The target is a bacterial GRAM domain-containing protein.

Target sequence: MAKFQLSPGETLIGSGMMSIYLKQGLSKKPFQGNIYITNQRACFKISMMPGALDMDLPLEDIRGFSVSGVAIFTQVTIHSRTGENYSFTGFPAKKLQGWLMQLGVQKL

Starting nanobody, numbered sequentially along the chain: EVQLVESGGGVVQPGRSLRLSCAASGFTSGFYEDHWVRQAPGKGLEWIGNIGYLGNTAYNPSLKSLVTISRDDSTNTLYLQMNSLRAEDTAIYYCARLVFTDDGGFKVYWGKGTLVTVSS

Modelled complex:
């Protein structure tokens, strides 16, 4: 049972199944999971894998987001203030953009 | 040279099932997601679903109960099973492979498509 836990005062803005592109050793690999956008943070958890969140990025640490892609395949990249970039693909990509803009995250 | 070739399209009666195949060849490296996409006459592209690098599947919610995607890695073949076909499922069906690059992007490779006609 994969259940995302909210902190006190935290509300879920939106969630959806997407692929995240994560560095594994010297290469980057796509992993399917769920993204969660709350009034406090952006989070990701890879499906069917136990353990901590694979991304847990407070809104204050988010510099902005950018959009790229080919045809119907949209990529949304969340840029952290420390220079980390987290790229996502998947069906809810337009919704993800909307959730981030609702929270005042700047489109770069 | 990389290539995706769909097969299994044709004319089918409403209510029947159909399985489409997509044979991939020439892909030598990288991590990829395989997708099915369709285009009905006079309409834009509609995403059906995908199967990811680790075999997880995701589906367009409007089609979720009607379709199943699978992949046979030993034959490098992607499948789309469609059940309870309706006239509105008449479309050209494409497979697409997103090949992820080390810089965090991807390239899209498309098949030529296979036509499915559901007779009314």

All structures and binding outcomes here are computed predictions, not measurements.

## Position 35

What does changing H to K at position 35, in the binder's CDR1, do?

The candidate underperforms the starting design in silico. Lysine lies against target F73 as histidine did, but the surrounding packing shifts: binder A96 loses that ring while V37 and W47 reach it. A positive charge may be unwelcome in this hydrophobic cluster.

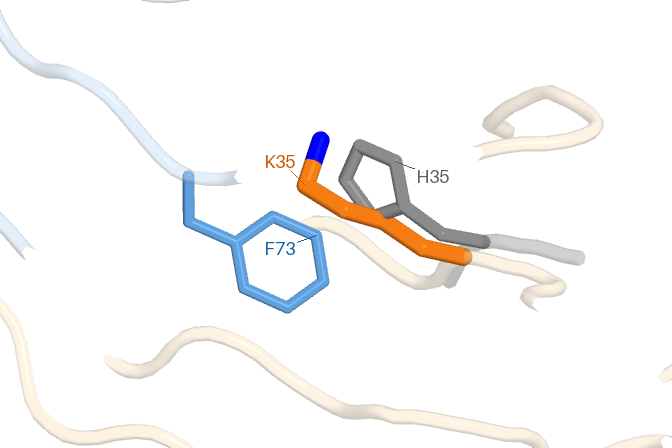
H to K at position 35 beside target F73, with the old side chain gray, the new one orange and the target blue. These views use one predicted model apiece and draw its polar contacts as dashes; some don't hold up in repeat predictions, and the text doesn't count them.

## Positions 57, 96 and 108

How does the starting design respond to T to H at position 57 in CDR2, with A to F at position 96 and V to M at position 108 in CDR3?

It becomes a far poorer predicted binder, with no reliable placement on the target. Binder T57 was peripheral, but A96 and V108 both met target F73. Larger side chains could crowd that ring, though no single mutation can be blamed.

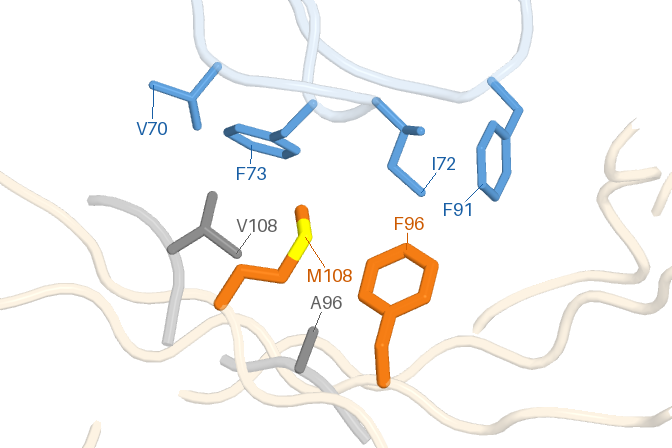
V to M at position 108 and A to F at position 96, with target V70, I72, F73 and F91.

## Position 31

Does adding a hydroxyl in CDR1, through F to Y at position 31, matter?

Predicted binding is essentially unchanged, so the starting design stays. Phenylalanine rested on target K29 and P30. Tyrosine keeps K29 and hydrogen-bonds to it but gives up P30, apparently an even trade.

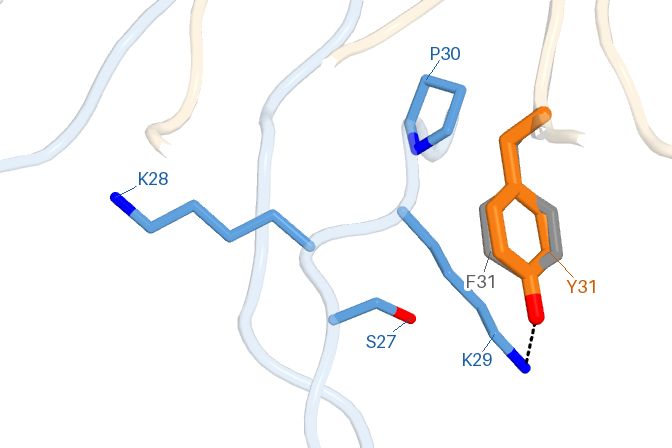
F to Y at position 31, with target S27, K28, K29 and P30.

## Position 56

What follows from N to I at position 56, in CDR2?

The modelled interface improves, and this becomes the best design so far. Isoleucine keeps asparagine's packing against target Q32 and the backbone hydrogen bond to it, while adding contact with target M17. A hydrophobic side chain plausibly suits that methionine better than an amide does. Elsewhere, binder G105 gains a backbone hydrogen bond to target Y21.

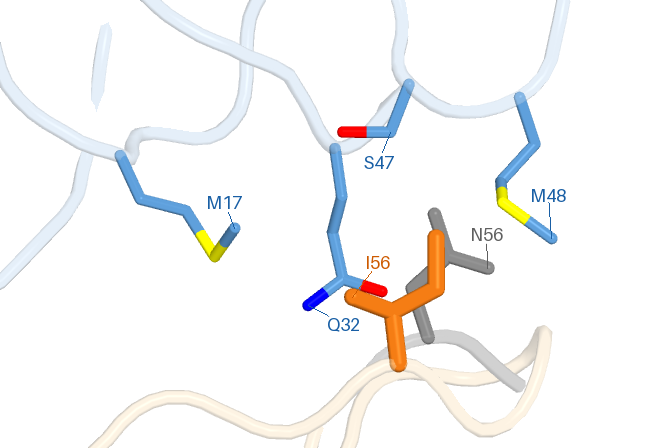
N to I at position 56, with target M17, Q32, S47 and M48.

## Tyrosine at 106

With I56 carried forward, how does F to Y at position 106, in CDR3, fare?

This candidate is expected to be a weaker binder. Phenylalanine sat among target V70, F73, Q75 and T89. Tyrosine hydrogen-bonds to the backbone of V70 and F73 but loses the packing against V70. The new bonds may not repay the cost of stripping water from a hydroxyl.

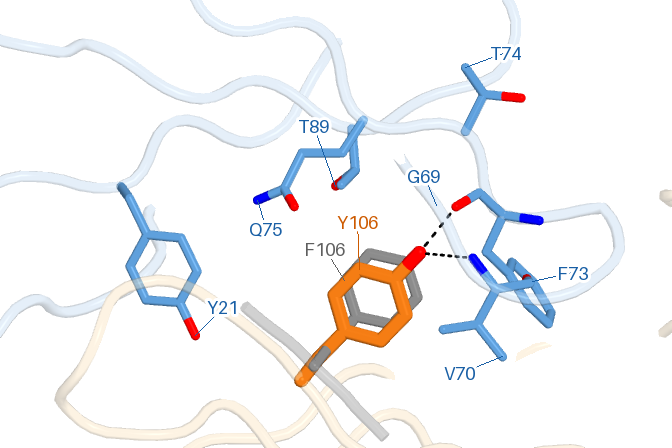
F to Y at position 106, with target residues including V70, F73, Q75 and T89.

## Position 101

What is the effect of T to Y at position 101, in CDR3?

The modelled interface deteriorates. Threonine only grazed target Y21 and K28, and tyrosine merely brushes K28. Meanwhile, binder F31 loses target P30 and binder F106 loses target T89, suggesting that the ring disturbs the fit without finding a partner.

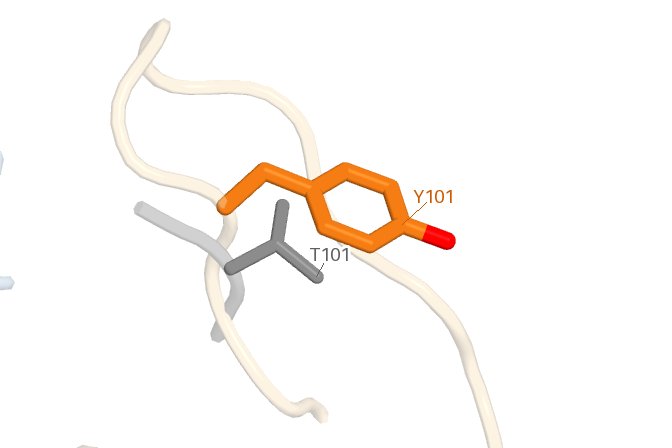
T to Y at position 101, with no target residue near enough to draw.

## Position 31 alongside I56

Does F to Y at position 31 behave differently now that the binder carries I56?

No, it again ties with the best design so far in silico and is not kept. This time tyrosine preserves contact with both target K29 and P30 while hydrogen-bonding to K29. A bond to a flexible lysine may offer little over bonds to water.

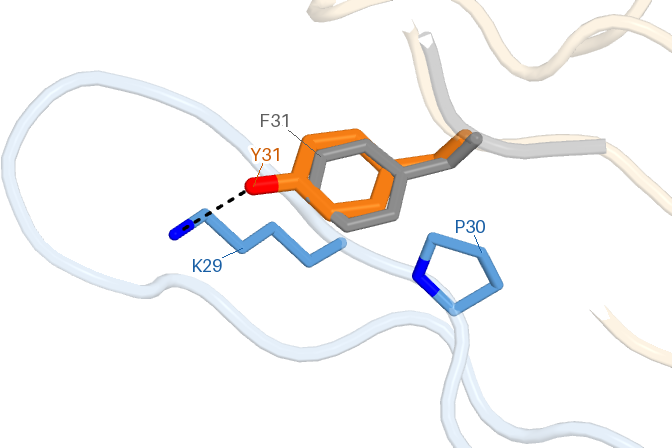
F to Y at position 31, with target K29 and P30.

## Valine at 106

How does a smaller hydrophobic residue do in CDR3, with F to V at position 106?

It makes a poorer predicted binder. Where phenylalanine spanned target V70, F73, Q75 and T89, valine scarcely reaches V70 and Q75. Hydrophobicity without reach seems insufficient here.

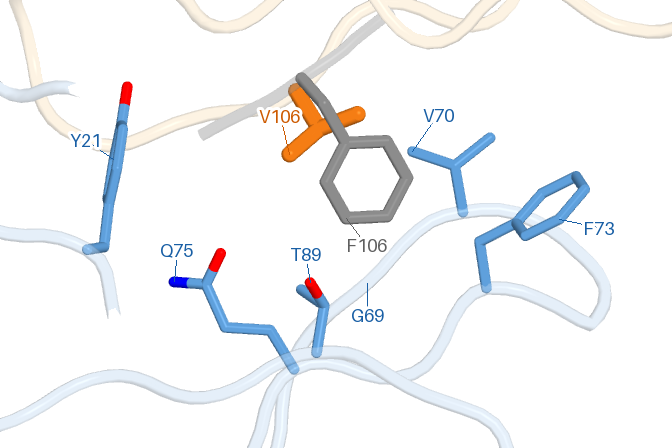
F to V at position 106, with target residues including V70, F73, Q75 and T89.

## Position 53

What happens when CDR2 loses a ring, through Y to V at position 53?

The computed outcome hardly moves, and Y53 stays. Tyrosine only skimmed target Q32. Valine settles against target P30, while binder D102 loses target S27. The ring appears dispensable in this setting.

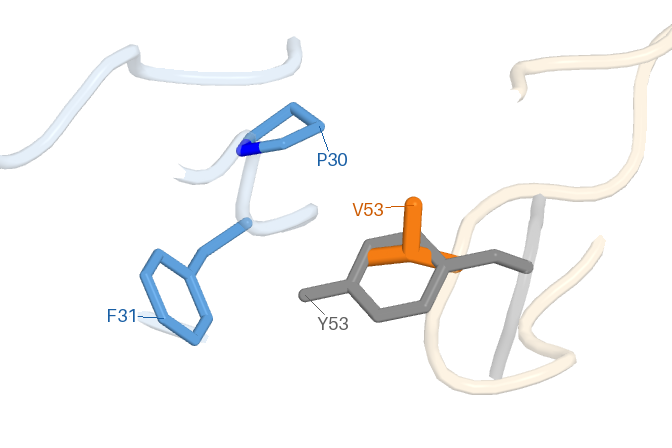
Y to V at position 53, with target P30 and F31.

## Positions 33, 35 and 102

What comes of E to G at position 33 and H to A at position 35 in CDR1, plus D to Y at position 102 in CDR3?

The candidate underperforms severely in silico, yielding no trustworthy bound structure. Previously, binder E33 hydrogen-bonded to target S19, H35 met target F73, and D102 touched target S27 and paired backbones with K28. Trimming the CDR1 side chains probably removes useful interactions, but the three effects cannot be separated.

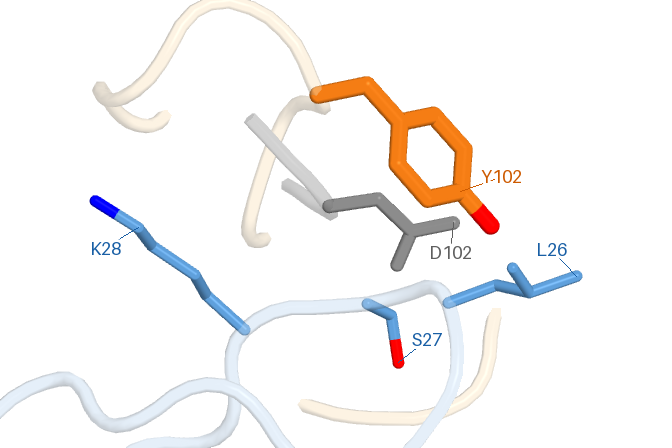
D to Y at position 102, with target L26, S27 and K28.

## Arginine at 106

How does F to R at position 106, in CDR3, compare with the best design so far?

Weaker binding is predicted. Arginine touches target F73 and hydrogen-bonds to its backbone, but abandons V70, Q75 and T89. Binder G104 and G105 also lose their backbone hydrogen bonds to target Q75 and Y21, and binder V108 leaves target V70. A flexible, charged chain seems unable to seat the loop as phenylalanine does.

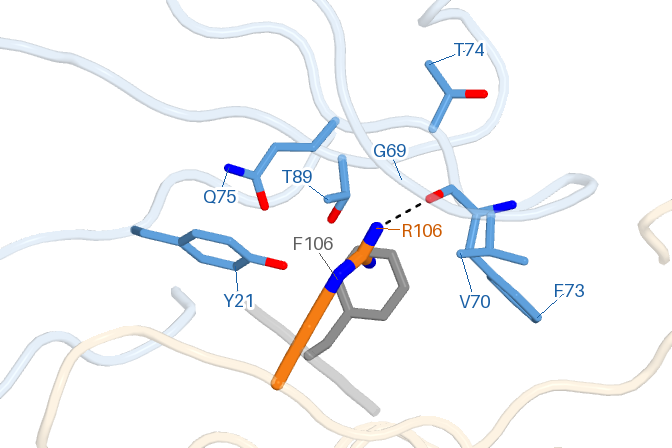
F to R at position 106, with target residues including Y21, V70, F73 and Q75.

## Position 104

What does a negative charge bring to CDR3, through G to D at position 104?

The candidate performs about equally in silico, so glycine remains. Aspartate retains the backbone hydrogen bond to target Q75, contacts Y21 and K28, and forms a salt bridge with K28. Binder A58 loses target M17. That loss, or the cost of desolvating the charges, may cancel the gain.

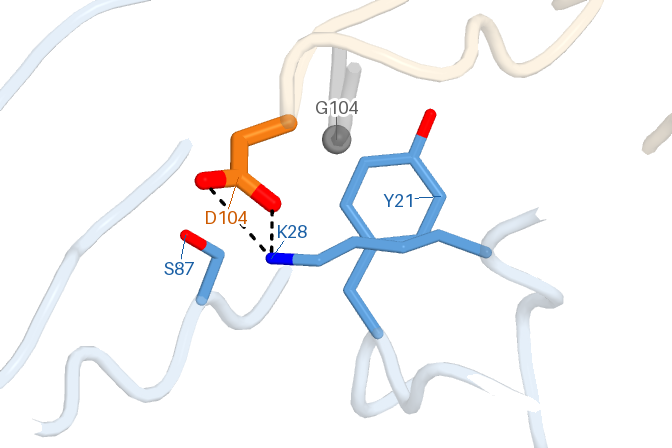
G to D at position 104, with target Y21, K28 and S87.

## Position 100

Where does F to V at position 100, in CDR3, leave the design?

It is expected to be a much stronger binder and becomes the best design so far. Valine keeps phenylalanine's contacts with target Y21 and P30 and adds K28. Binder F31 shifts from target P30 to S27, binder E33 reaches P30, and binder L54 meets the target's F31. The smaller side chain may let the surfaces settle together. However, binder D102 loses target S27 and G105 loses its bond to target Y21, so contacts alone do not explain so large a gain.

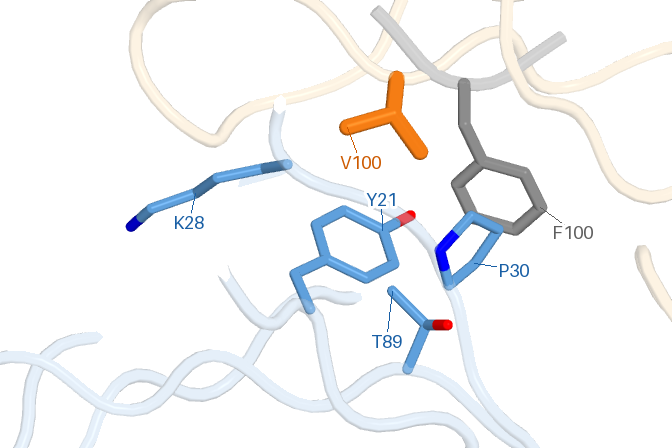
F to V at position 100, with target Y21, K28, P30 and T89.

## Positions 50, 98 and 106

With I56 and V100 in place, what results from N to Q at position 50 in CDR2, plus L to N at position 98 and F to W at position 106 in CDR3?

The modelled interface deteriorates sharply. Position 50 remains marginal, and asparagine largely loses leucine's contact with target F73. Tryptophan keeps only F73, whereas phenylalanine also reached target Y21, G69, Q75 and T89. Poorer packing in this region is a likely cause, though no mutation is isolated.

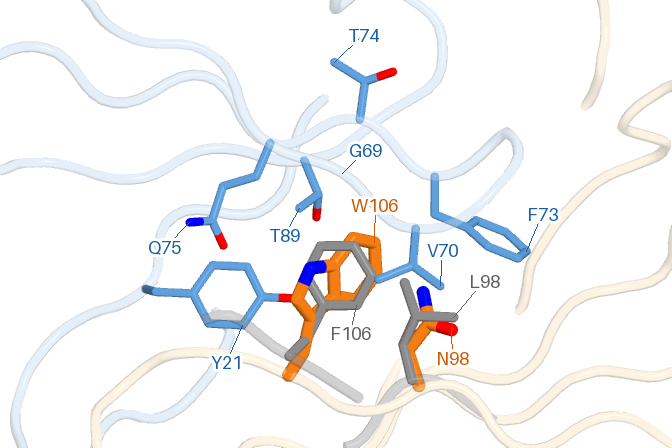
F to W at position 106 and L to N at position 98, with target residues including Y21, F73, Q75 and T89.

## Positions 50, 54 and 58

What if CDR2 takes N to L at position 50, L to G at position 54 and A to F at position 58?

The candidate outperforms the best design so far in silico, and all three mutations are kept. Binder N50 and A58 had made only glancing contact. Now L50 rests on target Q32, F58 covers target M17, M18, Q32 and G33, and binder E33 gains a hydrogen bond to Q32. These additions appear to outweigh the loss of position 54's contact with target F31 and of backbone hydrogen bonds from binder G52 and I56 to Q32. The credit belongs to the set.

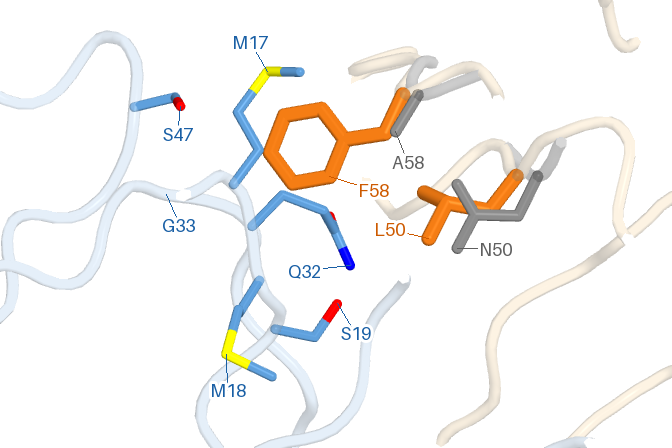
A to F at position 58 and N to L at position 50, with target residues including M17, M18, Q32 and G33.

## Positions 33, 56 and 100

How do mutations in all three CDRs fare together: E to D at position 33, I to S at position 56 and V to F at position 100?

They give a far poorer predicted binder. The shorter aspartate loses glutamate's hydrogen bonds to target S19 and Q32. Serine loses isoleucine's packing against target Q32 and M48, and phenylalanine keeps target Y21 but not K28 or P30. Undoing V100 probably contributes, given its earlier effect, but its share is unknown.

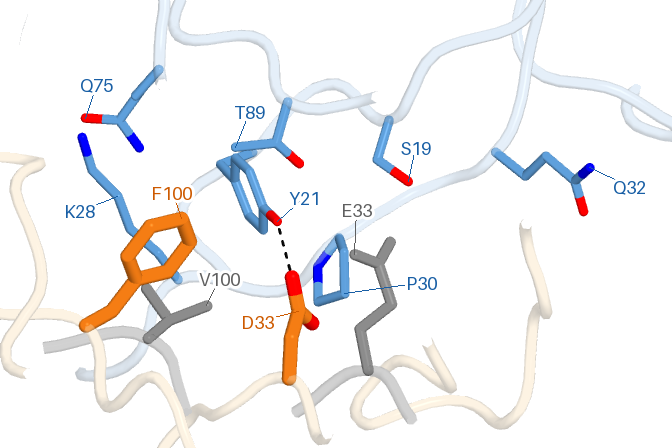
V to F at position 100 and E to D at position 33, with target residues including S19, Y21, K28, P30 and Q32.

## Positions 33, 58 and 106

What about E to M at position 33 in CDR1, F to W at position 58 in CDR2 and F to T at position 106 in CDR3?

Much weaker binding is expected, and no dependable complex emerges. Methionine cannot reproduce glutamate's hydrogen bonds to target S19 and Q32, tryptophan may be too bulky beside target M17 and G33, and threonine is probably too short for the patch around target F73. Any of these could contribute.

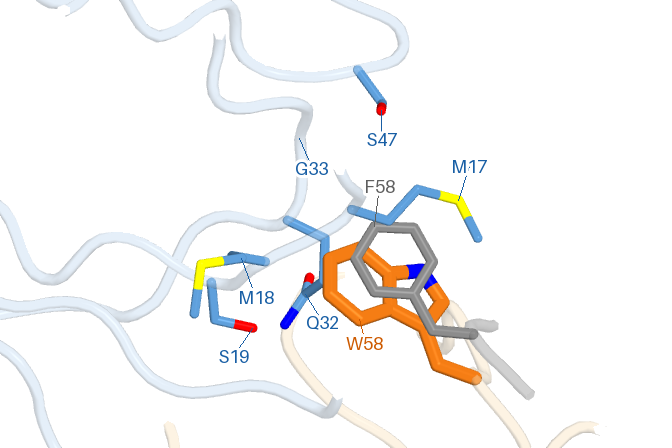
F to W at position 58, with target residues including M17, M18, Q32 and G33.

## What the predictions favor

The best design overall carries N to L at position 50, L to G at position 54, N to I at position 56, A to F at position 58 and F to V at position 100. It far outperforms the start in silico, and its interface is modelled with confidence.

Final sequence: EVQLVESGGGVVQPGRSLRLSCAASGFTSGFYEDHWVRQAPGKGLEWIGLIGYGGITFYNPSLKSLVTISRDDSTNTLYLQMNSLRAEDTAIYYCARLVVTDDGGFKVYWGKGTLVTVSS

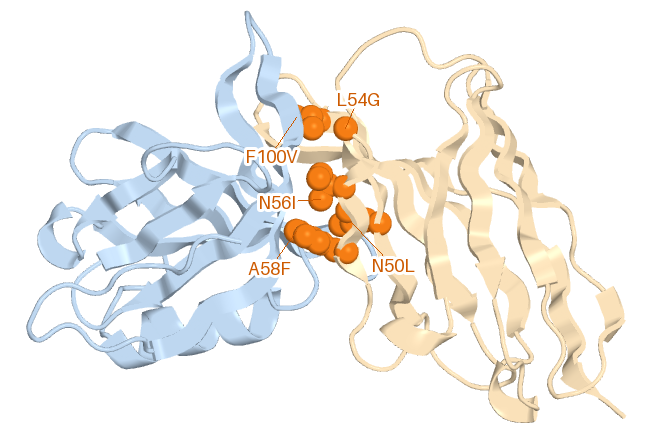
The final complex, with the target pale blue, the binder pale orange and side chains that differ from the start as orange spheres.

The predictions favor a largely hydrophobic cradle for target F73, built from binder H35, A96, L98, F106, V108 and W110. The framework extends it, with V37 and L45 against target I72, and W47, N60 and P61 against target F91. At binder position 106, phenylalanine is preferred over tyrosine, valine and arginine, suggesting a need for both reach and a nonpolar ring.

They also favor compact valine at position 100, against target Y21, K28 and P30, and hydrophobic CDR2 side chains around target M17 and Q32: isoleucine at 56, and L50 and F58 as introduced together with G54. Glutamate at 33 supplies hydrogen bonds to target S19 and Q32 and seems worth keeping, though it is only ever replaced in combinations.

The predictions disfavor lysine at 35, tyrosine at 101, and combinations that crowd or strip the F73 cradle. Extra polar contacts alone bring no predicted gain at 31 or 104, so on this target a close nonpolar fit appears to count for more than an added hydrogen bond or salt bridge.